# Editing a minibinder against a Paenibacillus thioesterase domain-containing protein

The site on this thioesterase domain-containing protein from Paenibacillus posed a mixed chemical problem. A binder had to cover hydrophobic side chains on helices and loops while accommodating the charges and exposed backbone around them.

Target sequence: MENGNPGGIHIPEAIMQRMMKAAEGTFWDHLGCELVEVNSEGVKIRLDAKKKHLNLIGIVHGGVTSSLLDNAMGMAVMLARPKDKVVTTNLNAHFVSPLKEGPLFVTAEVVHESRKIITATGRVTDEYGDLGTMGMGSFRIID

Starting minibinder, 81 residues: SGRNVTLILDETPFDDLNDEFRLLAEILRDMLRKLVDNARAGKGDFDDLIKDARLVANFLIIMLFQNGVDKDDIDIDVTVN

Modelled complex:
Amino acid sequence: MENGNPGGIHIPEAIMQRMMKAAEGTFWDHLGCELVEVNSEGVKIRLDAKKKHLNLIGIVHGGVTSSLLDNAMGMAVMLARPKDKVVTTNLNAHFVSPLKEGPLFVTAEVVHESRKIITATGRVTDEYGDLGTMGMGSFRIID
Amino acid sequence: SGRNVTLILDETPFDDLNDEFRLLAEILRDMLRKLVDNARAGKGDFDDLIKDARLVANFLIIMLFQNGVDKDDIDIDVTVN
């Protein structure tokens, strides 16, 4: 926001910190995710990729970037359907360029809603905005 | 018409939260009311204010739901008529 055109309301830091506390001990927390921005258009999550996130050839593991997509898209879906429990029913990922150790960003947005299925897209980039992984997911409402 | 804003904000479930979450819910409530009040008063860009109000409302709903409030007891909505 910091440098130009702020994208709308800023959720108070205390609330963001409390949401992060609710994630303690979950896969979100284990992965090291940080919620950077939430607005009506979507979500942005940061992960500082460390050695534990790398595969055997020293680039960010495809499982890590797939998990970032699922987390970001899942959160975008939750914000669109805040009273519904949803589960991922399909996740696809296209690993278009290697990502290295360091800051990663994932953004996601809902692109279609039906009664029981929500479809979202997401992108994982490095700190320079260069695309590493992109994909889509389908999420189903469960009672 | 499209400039009328209806705010539904039932605070009854706030009583089911522990003290810390209740304080956070009250902060979100006050933010939501101010955004809707500003939209009604023409104090800012209407579409932006409504988008922000809906986001704050959805955070409040998520917080209540994730803290065990039954979804049928959550009655929070921002509607443009």
């Amino acid at each position: 926001m910091e440098n130009g055109n702020p994208g709308g309301i800023h959720i108070p830091e205390a609330i963001m910190q409390r949401m992060m506390k609710a994630a303690e001990g979950t896969f979100w927390d284990h992965l090291g995710c940080e919620l950077v921005e939430v607005n009506s258009e979507g979500v942005k999550i940061r992960l500082d990729a460390k050695k534990k996130h790398l595969n055997l050839i020293g680039i960010v593991h495809g499982g890590v970037t797939s998990s970032l997509l699922d987390n970001a898209m899942g959160m975008a879906v939750m914000l669109a359907r805040p009273k519904d429990k949803v589960v991922t029913t399909n996740l696809n990922a296209h690993f278009v360029s290697p990502l290295k150790e360091g800051p990663l960003f994932v953004t996601a947005e809902v692109v279609h809603e039906s009664r029981k299925i929500i479809t979202a897209t997401g992108r994982v980039t490095d700190e320079y905005g260069d695309l590493g992984t992109m994909g889509m997911g389908s999420f189903r409402i469960i009672d | 018409s499209g400039r009328n804003v209806t705010l539904i904000l039932d605070e009854t479930p706030f009583d089911d939260l522990n003290d810390e979450f209740r304080l956070l819910a009250e902060i979100l409530r006050d933010m939501l009311r101010k955004l809707v009040d500003n939209a009604r008063a023409g104090k800012g860009d209407f579409d932006d204010l409504i988008k922000d109000a809906r986001l704050v409302a959805n955070f409040l709903i998520i917080m209540l739901f994730q803290n065990g409030v039954d979804k049928d007891d959550i009655d929070i909505d921002v509607t443009v008529n």

The binder's helix 2 lay against target I9, P12, I15 and R18, while helix 3 reached from target V38 to L79 and P82. All structures and binding outcomes here were computed, and none was measured. Each mutant was compared with the template, meaning the best design up to that point.

## L24V

With L24V present, the binder's predicted hold on the target stayed about the same. In helix 2, leucine and valine both rested against target I15 and R18, so the shorter side chain apparently sufficed. The template kept L24.

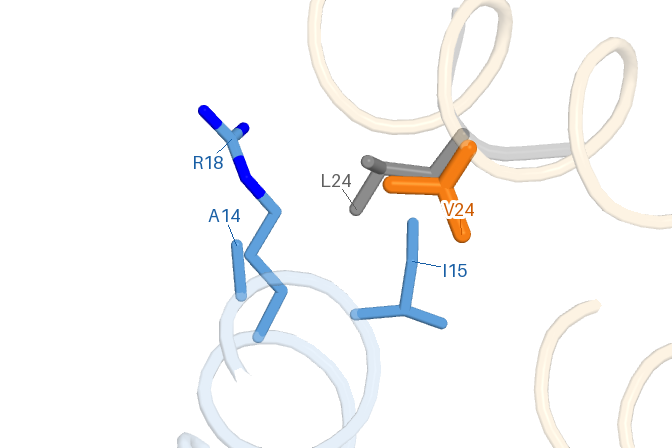
L24V beside target A14, I15 and R18, with the old side chain gray, the new one orange and target residues blue. Each close-up shows one of several predicted models, with close polar atoms joined by dashes; the text goes by what most predictions agree on, which may be fewer bonds.

## D52H

The computed verdict on D52H was neutral. The helix 3 aspartate had touched target G8 and I9 and hydrogen-bonded to the I9 backbone. Histidine kept only the packing against I9. New contacts elsewhere, including binder L55 with target I9, may have compensated. The template kept D52.

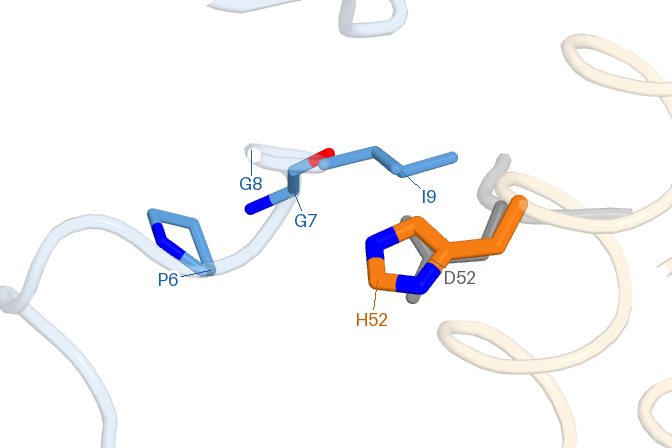
D52H with target P6, G7, G8 and I9.

## K71Q

Relative to the template, K71Q gave an equivalent predicted binder. This loop lysine had lain against target K83 and formed a salt bridge with target D84. Glutamine stayed against K83 and hydrogen-bonded to its backbone, apparently an even exchange for the ion pair. The edit was not retained.

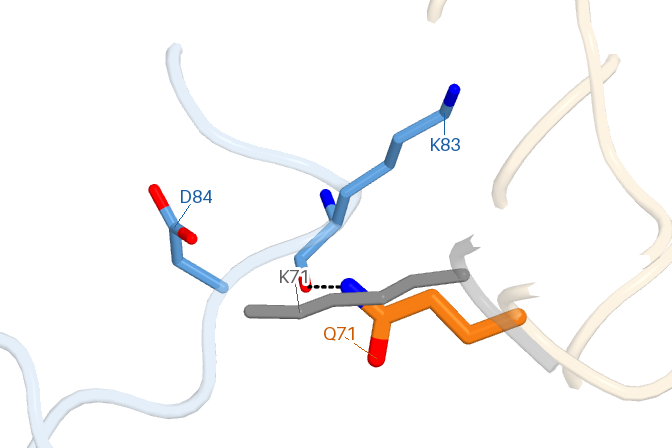
K71Q with target K83 and D84.

## F59Y/Q66N

On this prediction, F59Y/Q66N made binding weaker. In helix 3, F59 had sat among target I11, M19, V38 and L79, while Q66 only grazed target M78. The mutant could not be placed reliably, so its contacts were unknown. Burying a tyrosine hydroxyl among hydrophobic groups may have been costly, but neither edit was tested alone. Both were dropped.

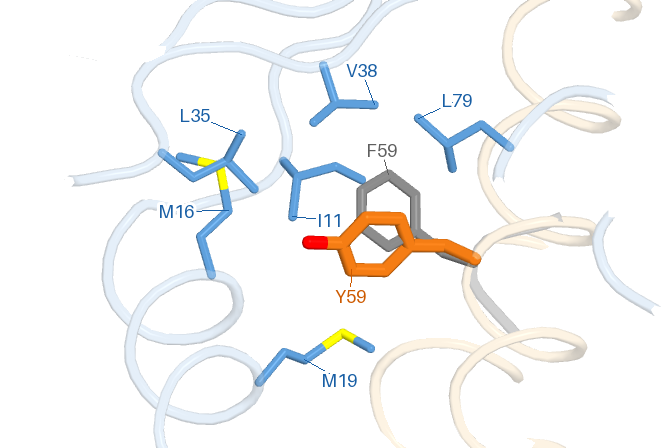
F59Y with target I11, M16, M19, L35, V38 and L79.

## L55N

For the L55N mutant, modelled affinity held steady. The helix 3 leucine had covered target strand residues V38 and N39, whereas asparagine hydrogen-bonded to the N39 backbone. That bond may have helped offset the lost packing and the loss of binder K51's salt bridge to target E41. The template kept L55.

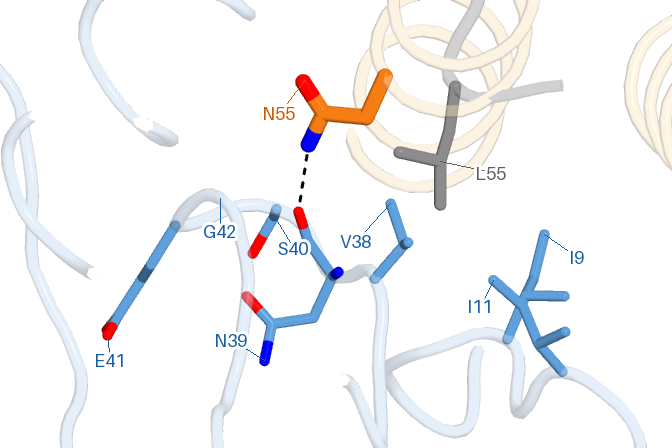
L55N with target I9, I11 and V38 through G42.

## K51N/L55N

With K51N/L55N in place, the expected grip on the target was essentially unchanged. Binder N51 still touched target S40 but lacked lysine's salt bridge to E41, suggesting that this ion pair was dispensable. Binder N55 met target V38 and again bonded to the N39 backbone. Neither edit was kept.

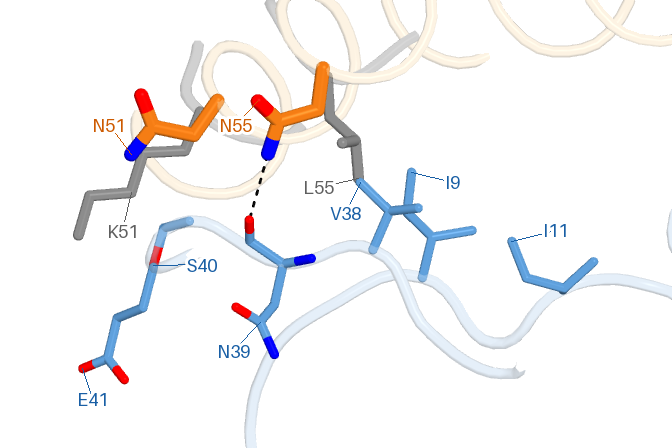
K51N/L55N with target I9, I11 and V38 through E41.

## F21E

The computed verdict on F21E was a large gain. The helix 2 phenylalanine had only brushed target R18, while glutamate lay against it and formed a salt bridge. Replacing a poorly engaged ring with a complementary charge probably explained the gain. Binder N67 also acquired a hydrogen bond to R18, and binder I62 reached target M19. This mutant became the template.

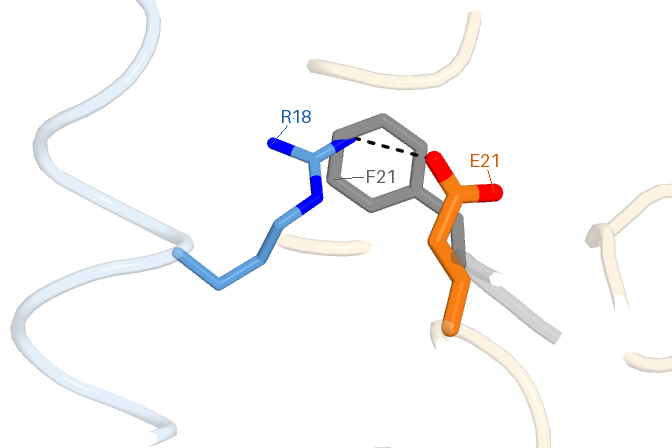
F21E with target R18.

## N67F

Relative to the new template, N67F gave a better predicted binder. In helix 3, asparagine's hydrogen bond to target R18 gave way to phenylalanine packing against the same residue. Aromatic rings can associate favorably with arginine's flat, charged end, which may have outweighed a bond that water could also supply. Binder M63 additionally met target R18 and M19. N67F was carried forward.

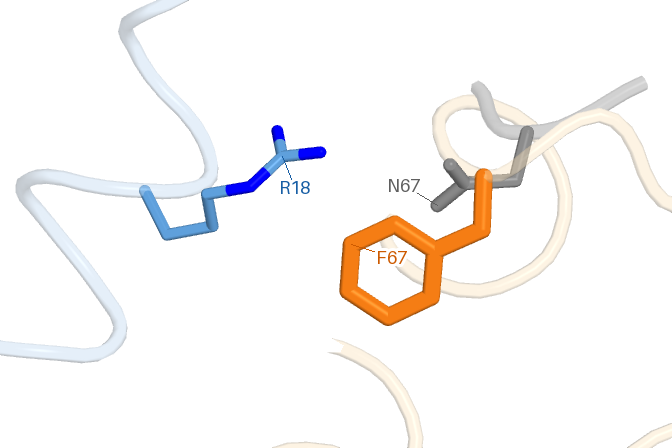
N67F with target R18.

## D48Q/F65Q

On this prediction, D48Q/F65Q made binding stronger. Neither helix 3 position had made a consistent target contact in the template. Now Q48 touched target G8 and hydrogen-bonded to S40, while Q65 bonded to the backbone of target P82. Glutamine's reach and amide group plausibly suited these polar edges, although the credit could not be divided. Both edits entered the template.

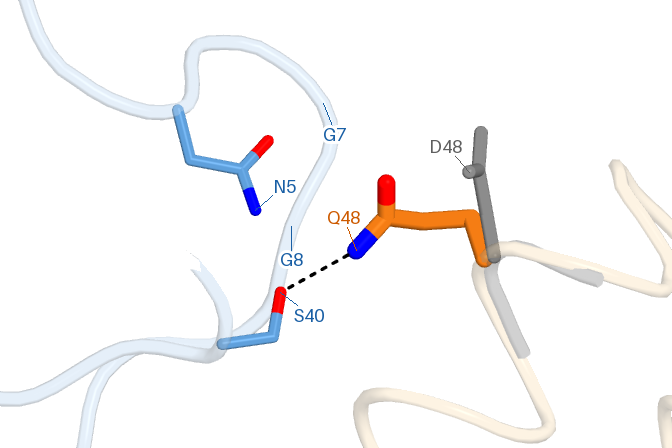
D48Q with target N5, G7, G8 and S40.

## F59I

For the F59I mutant, predicted affinity improved. Phenylalanine had contacted target I11, I15, M19, V38 and L79, yet isoleucine retained only I11, and binder V56 lost its packing against target I9. The contacts did not explain the improvement, though a smaller hydrophobic side chain might have let helix 3 settle more comfortably. F59I joined the template.

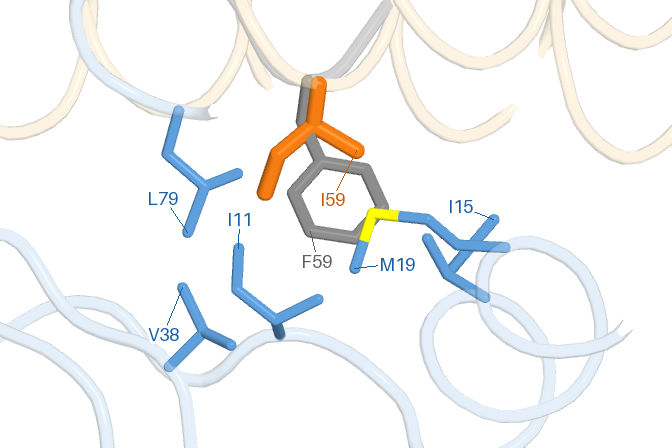
F59I with target I11, I15, M19, V38 and L79.

## G2S

With G2S present, the modelled hold on the target neither tightened nor loosened. This binder loop position made no lasting target contact as either glycine or serine, so the added hydroxyl presumably had little to offer the interface. The template kept G2.

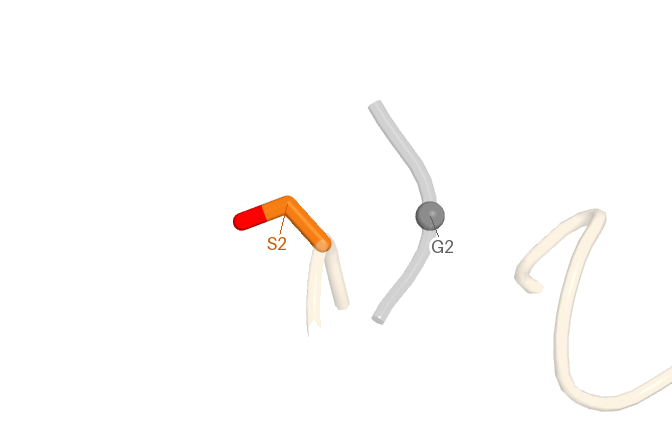
G2S, with the old binder laid onto the new pose and no target residue close enough to draw.

## F67Y

The computed verdict on F67Y was neutral. Both rings leaned on target R18, suggesting that the aromatic surface mattered and that the hydroxyl was merely tolerated. The template kept F67.

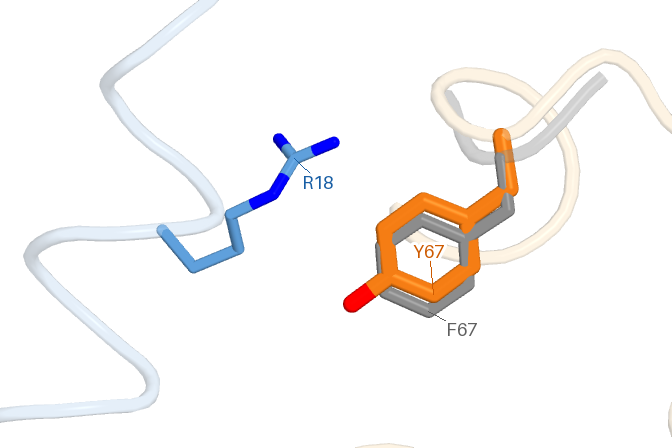
F67Y with target R18.

## L35V

Relative to the template, L35V was predicted to bind equally well. The binder's helix 2 leucine had packed against target I9, which the shorter valine scarcely reached. Binder V56 gained contact with I9 and may have made up the difference. The edit was left out.

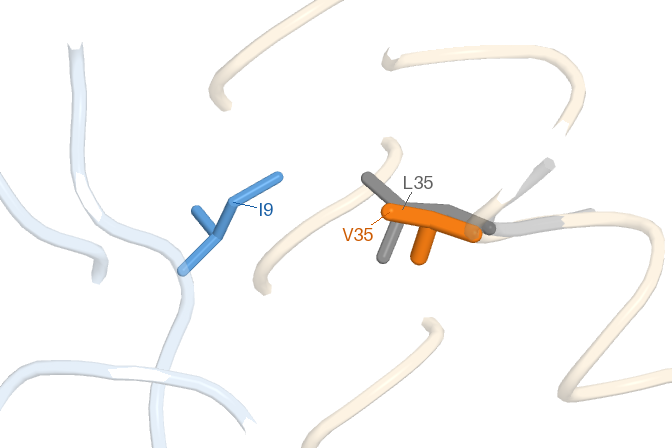
Binder edit L35V with target I9.

## L28F/L55Y

On this prediction, L28F/L55Y made binding far weaker. In helix 2, L28 had touched target I15, whereas F28 met P12. In helix 3, Y55 gave up leucine's contact with target I11, lay against I9 and V38 through S40, and hydrogen-bonded to the I9 and V38 backbones.

The binder shifted, separating its L24, M31 and L35 from target R18, P12 and I9, respectively. One or both rings were probably too bulky for the original fit, a cost that new hydrogen bonds did not repay. The template was unchanged.

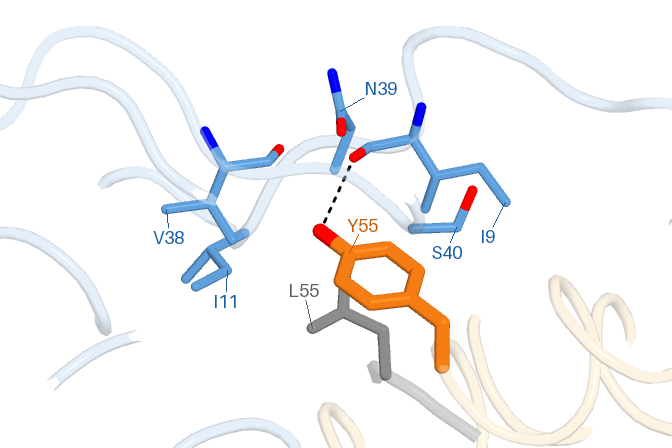
L55Y with target I9, I11, V38, N39 and S40.

## L24Y

For the L24Y mutant, computed affinity held steady. Tyrosine contacted target I15 and R18, just as leucine and, earlier, valine had. This binder position therefore seemed tolerant of side-chain size. L24 again stayed in the template.

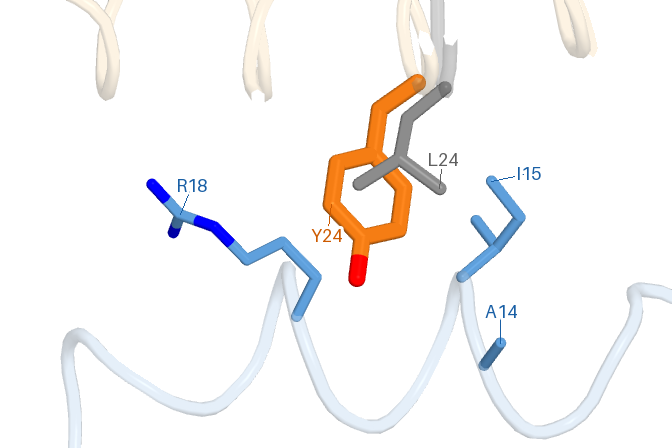
L24Y with target A14, I15 and R18.

## L55T/V56R

With L55T/V56R present, the binder's predicted hold loosened. Threonine kept leucine's contact with target N39 but lost I11 and V38. Next along helix 3, V56 had only skimmed target I9 and I11, while arginine lay against I11 and bonded to the I9 backbone. Meanwhile, binder M31 and L35 lost their packing against I9, and binder D52 lost its hydrogen bond there. Poorer hydrophobic coverage was a plausible cause, but neither edit could be blamed alone. Both were dropped.

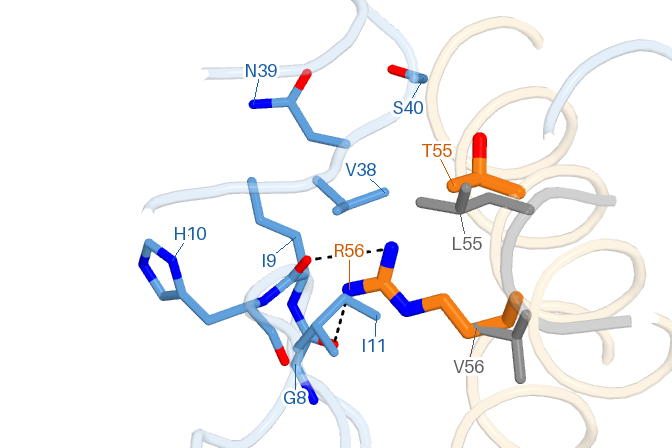
L55T/V56R with target G8 through I11 and V38 through S40.

## The final design and what the target favored

The best design carried F21E/D48Q/F59I/F65Q/N67F and was predicted to bind far better than the start, with a confidently modelled interface.

Final sequence: SGRNVTLILDETPFDDLNDEERLLAEILRDMLRKLVDNARAGKGDFDQLIKDARLVANILIIMLQQFGVDKDDIDIDVTVN

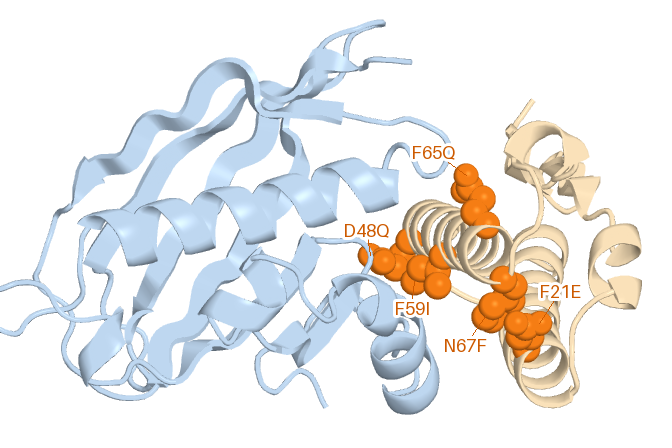
The final complex, with the target pale blue, the binder pale orange and side chains that differ from the start as orange spheres.

The predictions favored a largely aliphatic center. Binder L24, L28, M31 and L35 covered target I9, P12 and I15, while binder L55, I59, I61 and I62 spanned target I11, M19, V38, L79 and P82. Isoleucine was preferred to phenylalanine at binder position 59. Position 24 accepted smaller or larger side chains, 35 accepted valine, and 55 accepted an asparagine that bonded to the target backbone.

Near target R18, the predictions favored glutamate at binder position 21 and an aromatic ring at 67. The E21 salt bridge appeared when that edit was made but was not among the final model's contacts, so its lasting role was less certain. At the edges, binder Q48 and Q65 were favored as a pair, bonding to target S40 and the P82 backbone. Binder D52, N58, Q66, K71 and I74 supplied further hydrogen bonds, although 52 and 71 tolerated substitution.

The combinations to avoid, on these predictions, were F59Y/Q66N, L55T/V56R and especially the bulky L28F/L55Y. Overall, the models favored moderately sized hydrophobic side chains in the center, an acid and a ring near the target's arginine, and amides along the rim.